Q: What is the target, and what is the starting design?

A: The target is a polymerase nucleotidyl transferase domain-containing protein from an Acidobacteriota bacterium, possibly just one domain of it. The design is a 64-residue minibinder with four helices. All structures and changes in binding here are computed, and none is confirmed by measurement.

Target: MSGRQKYFQLNHEYPLFDEVGSIVAKTIGVVLQIAKSLKKLEGVQEAYLYGSFARNQQDSASDIDVLVVGNPKGGALAEEMRKLERRLGREINYTVLAPKEFESRRARKDAFLENVWHNKRVSLVGAA

Starting binder: SDFDEIMDGLSEMITHFDEDIIESIANMSPEEFYNKLKSLVKESKDPKVKSSAAKLLALIEKMQ

Modelled complex:
């Protein structure tokens, strides 16, 4: 198999493989991995990536910030997030809000949710 | 920015995919993912998937 050498030779035809595109490819990969894990969980209605990672302002030590709206089982969510942390090499900070609490906080312009919604965020589950 | 637009396109595309499709794509190399987008634009029967894939593909190609 010559996949590694073939990969480098094809890099000029595929924009995700040059040095500039590598940052974008890694970010897309992170988003897809988190979405995969959250879509497997029962009870997740909506989920969002926010914070420095969503704004492409992360450094090598930056945490990944996730908002989960729903009623997932806490043990199952925690287990999936730990698997993701190992796979991605970064800590994941996640916040879980039940749908009615989420709606109530949005309606009264809760400071946390106002910050999330006034900055770039990436939809992982649910509404785009 | 081009980054923001790419993430918006990715988010829109993800909302149209079920778990099986996401699992397949998440395991792809960057080259495989790029080729998958081209395939979706050409062959998908879901107009929303085609449109989202085409938008994302165009944005990624713009980075060159």
């Amino acid at each position: 198999m010559s996949g590694r050498q073939k990969y480098f030779q094809l890099n000029h035809e595929y924009p995700l493989f040059d040095e500039v595109g590598s940052i974008v490819a890694k970010t897309i990969g992170v988003v897809l991995q988190i979405a995969k894990s959250l879509k497997k969980l029962e009870g997740v209605q909506e989920a969002y990536l926010y914070g420095s990672f969503a704004r492409n302002q992360q450094d090598s030590a930056s945490d990944i910030d996730v908002l989960v709206v729903g009623n997932p089982k806490g043990g199952a969510l925690a287990e999936e997030m730990r698997k993701l942390e190992r796979r991605l090499g970064r800590e994941i900070n996640y916040t879980v809000l039940a749908p009615k609490e989420f709606e109530s906080r949005r309606a009264r312009k809760d400071a946390f949710l106002e910050n999330v919604w006034h900055n770039k965020r990436v939809s992982l589950v649910g509404a785009a | 920015s081009d980054f923001d637009e790419i993430m918006d396109g990715l988010s829109e595309m993800i909302t149209h995919f079920d778990e099986d499709i996401i699992e397949s794509i998440a395991n792809m190399s960057p080259e495989e993912f790029y080729n998958k987008l081209k395939s979706l634009v050409k062959e998908s029967k879901d107009p929303k998937v085609k449109s989202s894939a085409a938008k994302l593909l165009a944005l990624i190609e713009k980075m060159q």

Q: How does it sit?

A: Binder helix 1 lies along target Val24, Thr27, Ile28 and Val31 and reaches target Lys120 and Ser123. Helix 2 covers target Leu32, Lys36 and Lys39, while helices 3 and 4 reach target Tyr14 to Phe17. Each round makes substitutions in the best design so far and is judged against it.

Q: What does Glu19Asp/Ile22Gln do? Glu19 touches target Lys40, and Ile22 rests on target Ala35, Lys36 and Lys39.

A: The variant is a poorer predicted binder, with no reliable pose. Polar glutamine may suit alanine and the lysines' hydrocarbon stems less well, but the two effects cannot be separated.

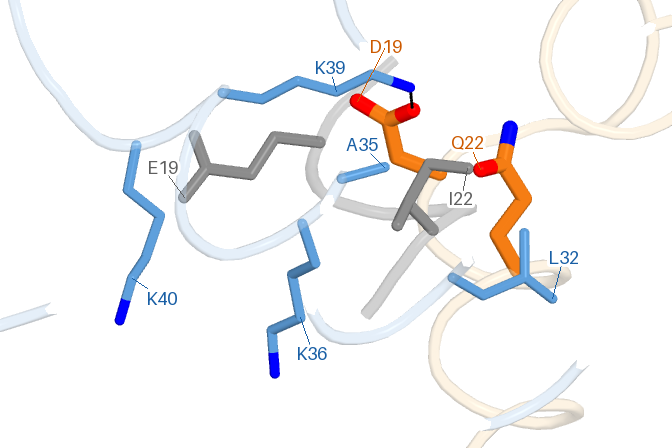
Glu19Asp/Ile22Gln near target Ala35, Lys36, Lys39 and Lys40, with old side chains gray, new ones orange and target residues blue. In every panel, a dashed line is a polar contact in that particular model; a bond that most other predictions lack is treated as absent in the text.

Q: What about Asp4Lys/Tyr34Gly? Asp4 makes a backbone hydrogen bond with target Lys120, and Tyr34 lies against target Tyr14 and Pro15.

A: It is expected to hurt badly, and its placement is uncertain. Lysine may repel target Lys120, while glycine removes a ring and tends to destabilize helices.

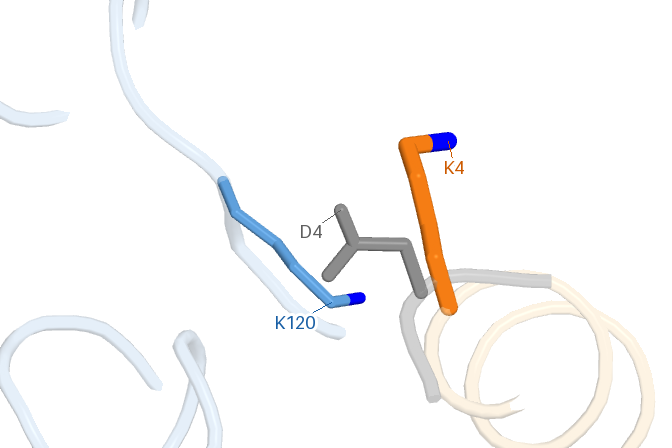
Asp4Lys beside target Lys120.

Q: And Ile60Tyr, where isoleucine touches target Pro15 and Leu16?

A: It is inferior by the score, without a dependable pose. A large ring with a hydroxyl may fit this nonpolar spot poorly.

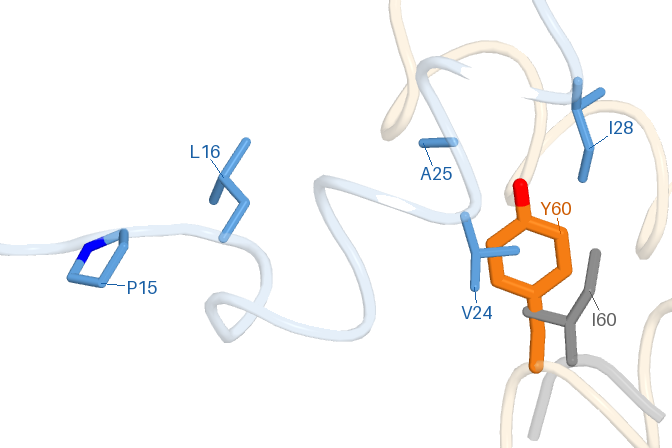
Ile60Tyr near target Pro15, Leu16 and Ile28.

Q: Binder Phe17, in a loop, makes a backbone hydrogen bond with target Lys39. How does Phe17Trp fare?

A: It is expected to be a weaker binder, and no pose is trustworthy. A backbone bond does not explain a side-chain preference, though the larger ring might disturb the loop.

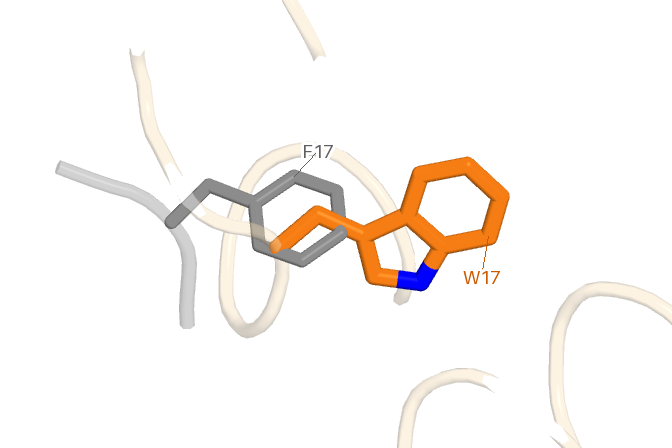
Phe17Trp, with no target residue near enough to draw.

Q: What of Leu10Glu/Ile22Trp/Gln64Asp? Leu10 sits on target Ile28 and Val31, Ile22 on target Ala35, Lys36 and Lys39, and Gln64 on target Pro15.

A: This is a far poorer predicted binder that finds no convincing position. Burying charge against hydrophobic residues is a plausible cost, as is crowding by tryptophan.

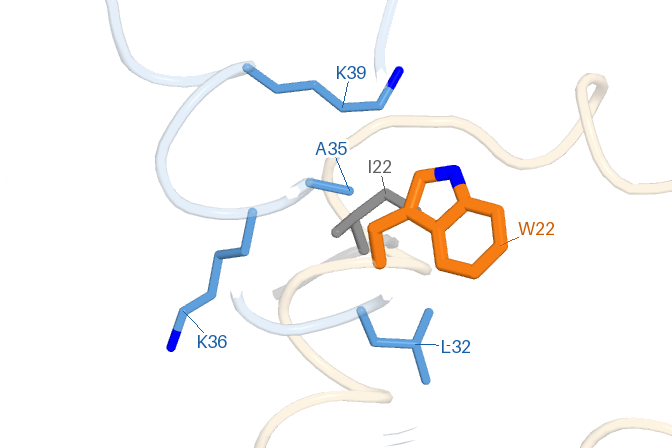
Ile22Trp laid onto the earlier design's pose, near target Leu32, Ala35, Lys36 and Lys39.

Q: And Leu10Val/Ile14Phe/Asn35Phe? Leu10 meets target Ile28 and Val31, Ile14 grazes target Val31, Leu32, Ala35, Lys39 and Leu124, and Asn35 has no lasting contact.

A: It is far inferior by the score, with an uncertain pose. Staying hydrophobic is apparently not enough: valine may fall short, or phenylalanine may be too bulky.

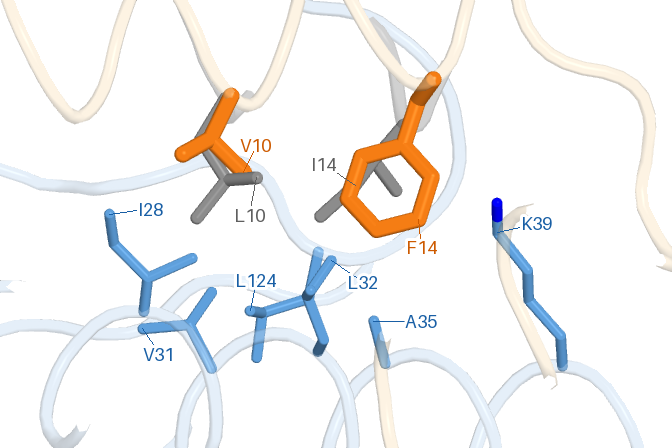
Leu10Val and Ile14Phe near target Ile28, Val31, Leu32 and Leu124.

Q: What does Leu10Glu/Phe17Asn/Asn27Asp do? Besides Leu10 on target Ile28 and Val31, it involves Phe17, bonded to target Lys39, and Asn27, which brushes target Gln33 and Lys36.

A: It is expected to be a much weaker binder and cannot be placed reliably. Charge on the hydrophobic patch is again a suspect, though not isolated.

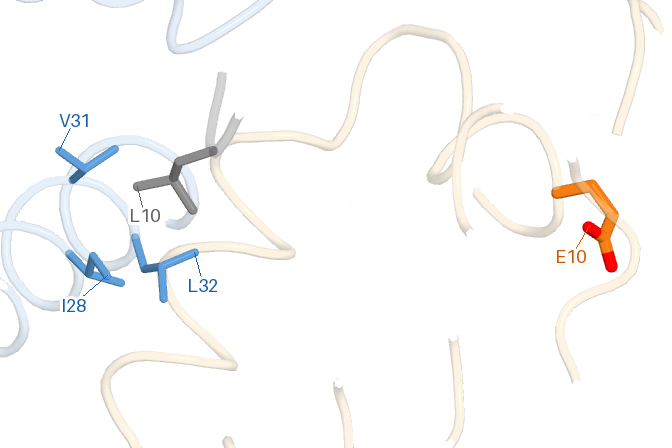
Leu10Glu laid onto the earlier design's pose, near target Ile28, Val31 and Leu32.

Q: Asp8 forms a salt bridge with target Lys120, and Glu23 touches target Lys36. What about Asp8Tyr/Glu23Trp?

A: The pair is expected to hurt greatly, and no clear pose emerges. Both substitutions put an uncharged ring where an acid faced lysine, probably sacrificing electrostatic attraction.

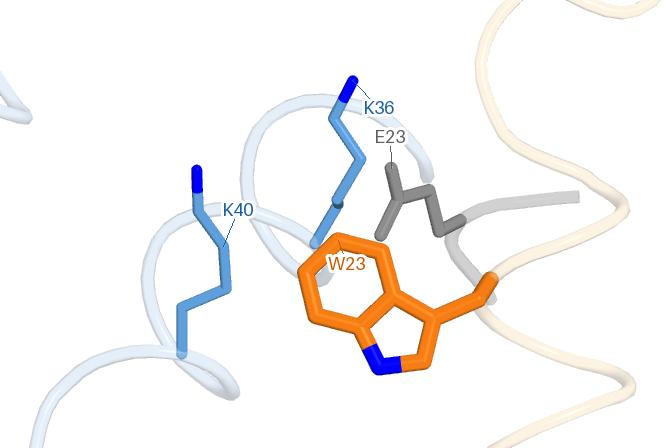
Glu23Trp laid onto the earlier design's pose, near target Lys36 and Lys40.

Q: What about Leu56Met, in helix 4, where leucine has no persistent target contact?

A: It is a far better predicted binder and becomes the best design so far. Met56 makes no steady contact either. Elsewhere, Glu23 gains a salt bridge to target Lys40, Met7 reaches target Lys120 and Ala26 packs against target Gln33, while the Phe17 bond to target Lys39 and the Glu19 contact with target Lys40 disappear. The effect looks indirect, perhaps through flexible methionine letting the helices settle differently.

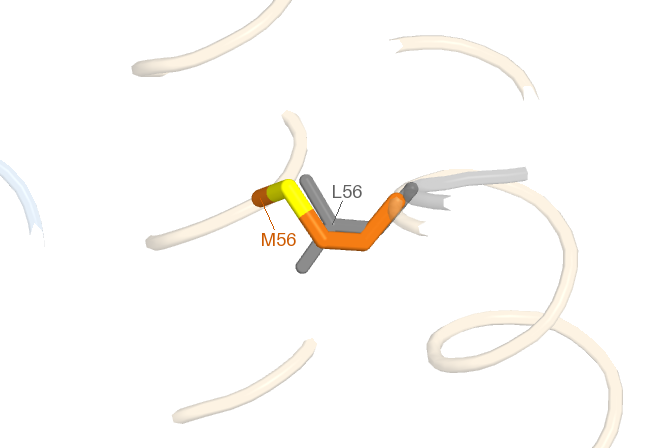
Leu56Met, with no target residue within drawing distance.

Q: How does Asp8Glu/Glu31Phe compare? Asp8 pairs with target Lys120, and Glu31 hydrogen-bonds to target Tyr14.

A: It is inferior by the score. Glu8 only skims target Lys120, which Met7 leaves for target Ala54. Phe31 packs against target Tyr14 and Phe17 without the hydrogen bond. The aromatic contact seemingly cannot repay the lost polar interactions.

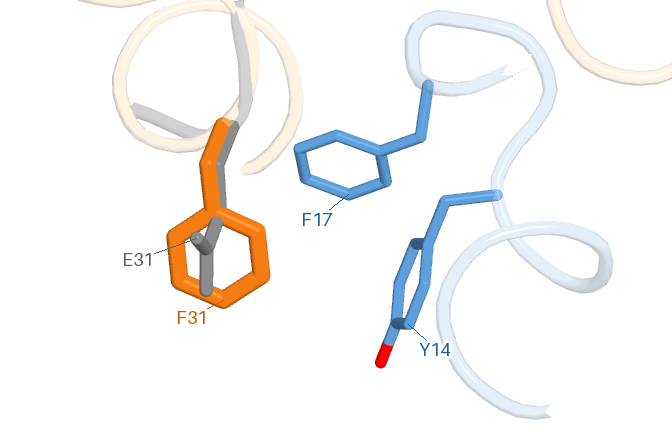
Glu31Phe beside target Tyr14 and Phe17.

Q: And Phe3Asn/Gln64Met? Phe3 lies on target Thr27 and Asn56, and Gln64 on target Pro15.

A: It is expected to be a much weaker binder. Asn3 hydrogen-bonds to target Asn56 but leaves Thr27, and Met64 holds no contact. Helix 2 also loses interactions with target Gln33, Lys39 and Lys40. A hydrogen bond may be a poor trade for the ring's broad surface.

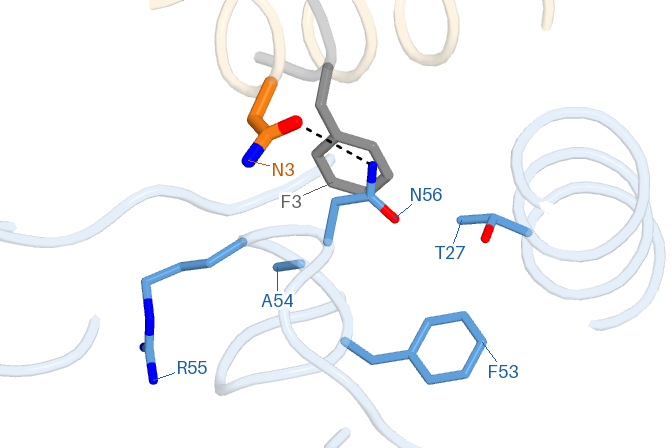
Phe3Asn near target Thr27, Ala54, Arg55 and Asn56.

Q: Glu19 now touches target Lys39, and Ile25 touches target Leu32. What does Glu19Asp/Ile25Leu do?

A: It is expected to help, and both substitutions are carried forward. Asp19 forms a salt bridge with target Lys39. Leu25 scarcely reaches target Leu32, but Ile22, which leaves target Lys36, and Phe33 now pack there. The bridge and the repacking could both contribute. Glu19Asp also appeared in the first round, so its partner or background probably matters.

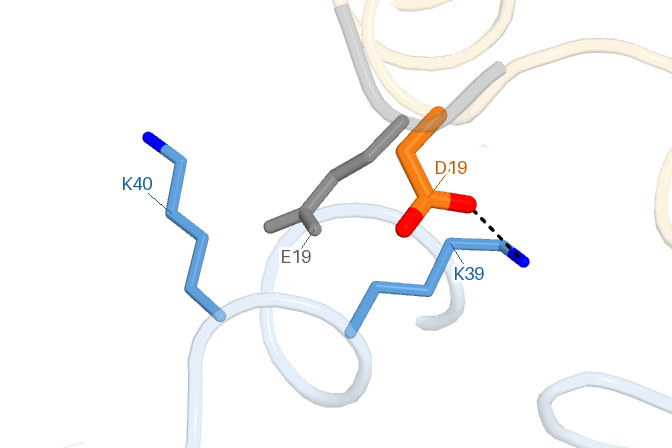
Glu19Asp near target Lys39 and Lys40.

Q: What about Ile14Tyr/Ile60Leu/Glu61Asp? Ile14 packs against target Leu32, Ala35 and Leu124, Ile60 against target Pro15 and Leu16, and Glu61 grazes target Pro15.

A: This is a much poorer predicted binder, lacking a credible pose. As with phenylalanine earlier, a ring at 14 may overfill the space, though neither was tried alone.

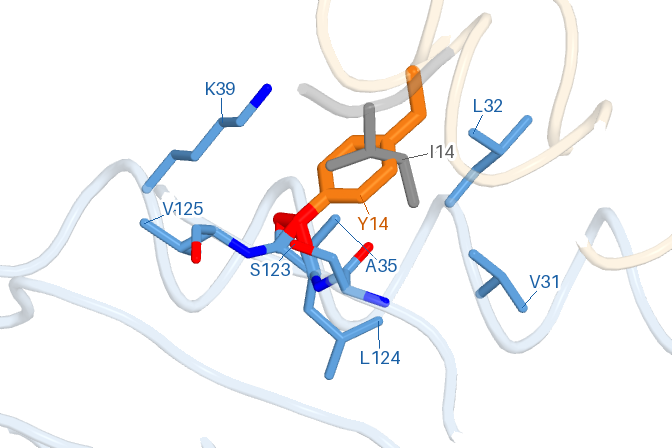
Ile14Tyr near target Leu32, Ala35 and Leu124.

Q: And Ile6Leu/Glu23Asp/Leu59Val? Ile6 contacts target Val24 and Ile28, Glu23 touches target Lys36, and Leu59 has no regular contact.

A: It is superior by the score, and all three are kept. Leu6 lies on target Thr27 and Ile28, Asp23 forms a salt bridge with target Lys36, and Val59 stays clear. Met56 and Ile60 reach target Ile28, and Met13 reaches target Leu32. Met7 leaves target Thr27, and helix 3 loses contacts with target Tyr14 and Phe17. The bridge and fuller hydrophobic coverage probably outweigh those losses.

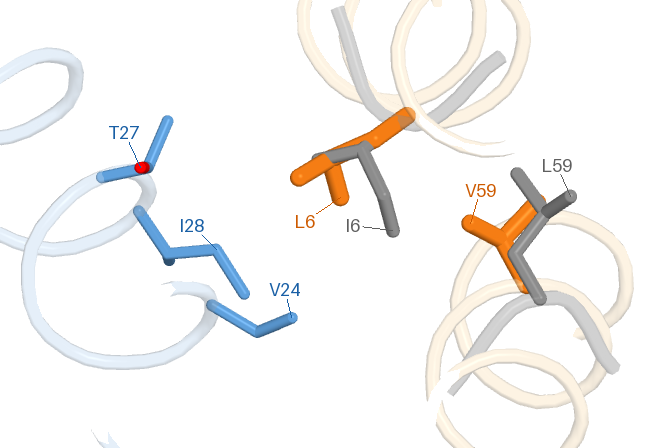
Ile6Leu and Leu59Val with target Val24, Thr27 and Ile28.

Q: How does Asp8Asn/Ile14Met fare? Asp8 bridges to target Lys120, and Ile14 sits among target Leu32, Ala35 and Leu124.

A: It is expected to hurt considerably. Neutral Asn8 loses target Lys120, as does Met7, and Met14 retains only target Leu32. New contacts nearby, including Met7 with target Ile28, apparently cannot make up for the missing charge and looser fit.

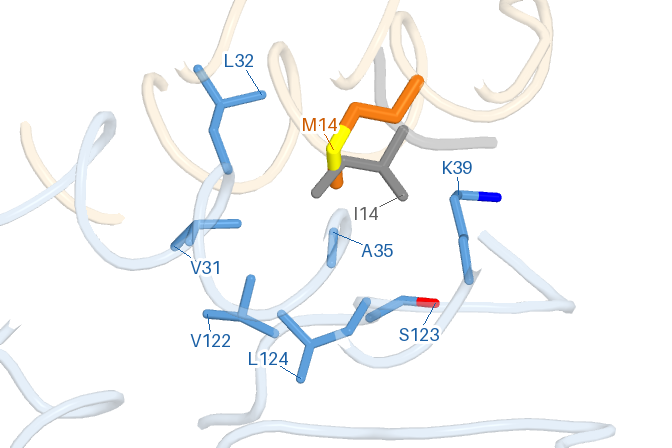
Ile14Met near target Leu32, Ala35 and Leu124.

Q: Met7 rests on target Lys120 and Val122, and Ser11 hydrogen-bonds to the backbone of target Ser123. What of Met7Phe/Ser11Ile?

A: It is far inferior by the score, and its pose is unresolved. Isoleucine has no hydroxyl for that bond, and both larger side chains may crowd the target's strand.

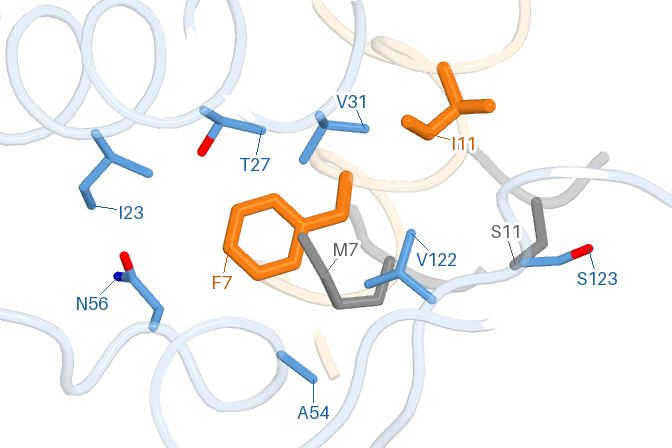
Met7Phe/Ser11Ile near target Thr27, Val122 and Ser123.

Q: What about Asp4Glu, where aspartate touches target Lys120?

A: Predicted binding is about the same, and Asp4 stays. Glu4 keeps the contact, while Phe3 shifts from target Asn56 to Gln57. Either acid length seems to serve here.

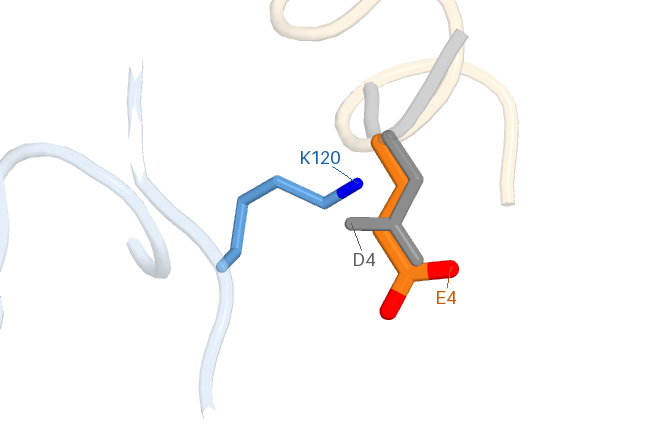
Asp4Glu beside target Lys120.

Q: And Gln64Arg, where glutamine now just brushes target Val20?

A: It is a poorer predicted binder. Arg64 packs against target Phe17 and Met7 regains target Thr27, but Phe3 loses target Ala54 and Leu6 loses target Thr27. The new contact may shift helix 1, though the cause is unclear.

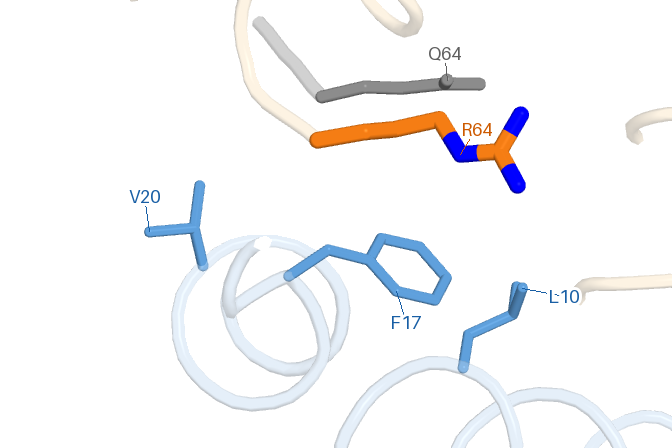
Gln64Arg near target Leu10, Phe17 and Val20.

Q: What does Phe3Thr/Leu6Ile do? Phe3 covers target Thr27, Ala54, Arg55 and Asn56, and Leu6 meets target Thr27 and Ile28.

A: It is expected to be a weaker binder. Thr3 keeps only target Asn56, and Ile6 returns to target Val24 and Ile28. Leu10 gains target Leu32, but Met13 loses it, and Met56 and Ile60 lose target Ile28. Reduced hydrophobic coverage is the likely cost.

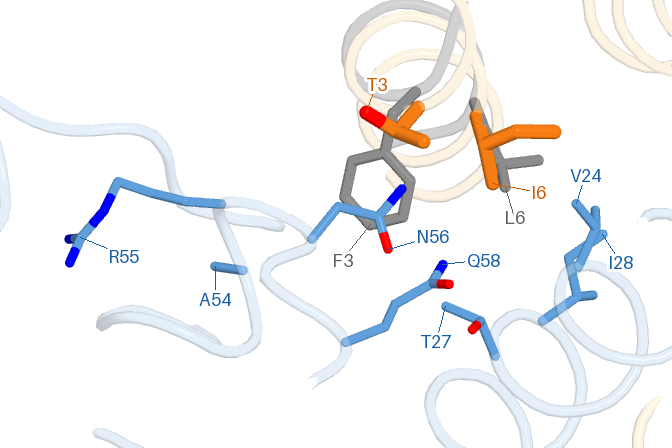
Phe3Thr/Leu6Ile near target Val24, Thr27, Ile28 and Asn56.

Q: Which design is best overall?

A: The one carrying Ile6Leu/Glu19Asp/Glu23Asp/Ile25Leu/Leu56Met/Leu59Val. It is a far better predicted binder than the start, and its interface is modelled with confidence.

Final binder: SDFDELMDGLSEMITHFDDDIIDSLANMSPEEFYNKLKSLVKESKDPKVKSSAAKMLAVIEKMQ

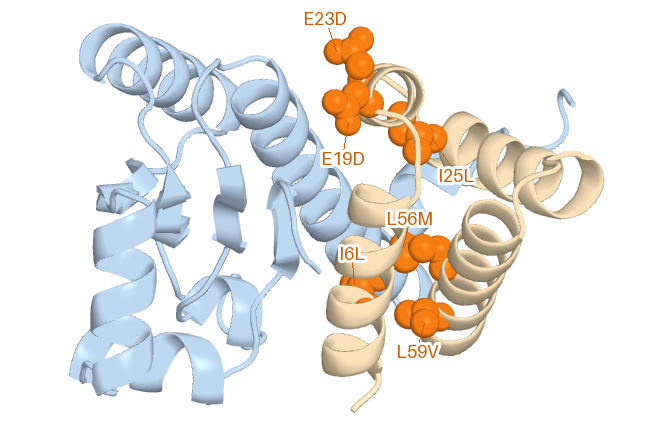
The final complex, with the target pale blue, the binder pale orange and side chains that differ from the start as orange spheres.

Q: What does this target want from a binder?

A: The predictions favor nonpolar side chains over its helical face. Binder Leu6, Leu10, Phe33, Met56 and Ile60 cover target Ile28, while Met13, Ile14, Ile22 and Phe33 cover target Leu32. Phe3 spreads a ring over target Thr27 and Ala54 to Asn56. Met56 is the only gain isolated to one substitution, and it helps before it has any steady target contact.

Around that patch, they favor short acids facing lysines: Asp8 for target Lys120, Asp19 for target Lys39 and Asp23 for target Lys36, with either acid at position 4. Met7 and the small, polar Ser11 suit the target's strand at Val122 and Ser123.

They disfavor charge or a shorter side chain at binder position 10, rings at 7, 14, 22 and 60, small polar residues at 3, any tested replacement of Asp8, tryptophan at 17 and arginine at 64. Only the warnings at 17, 60 and 64 rest on single substitutions, so the rest are more tentative.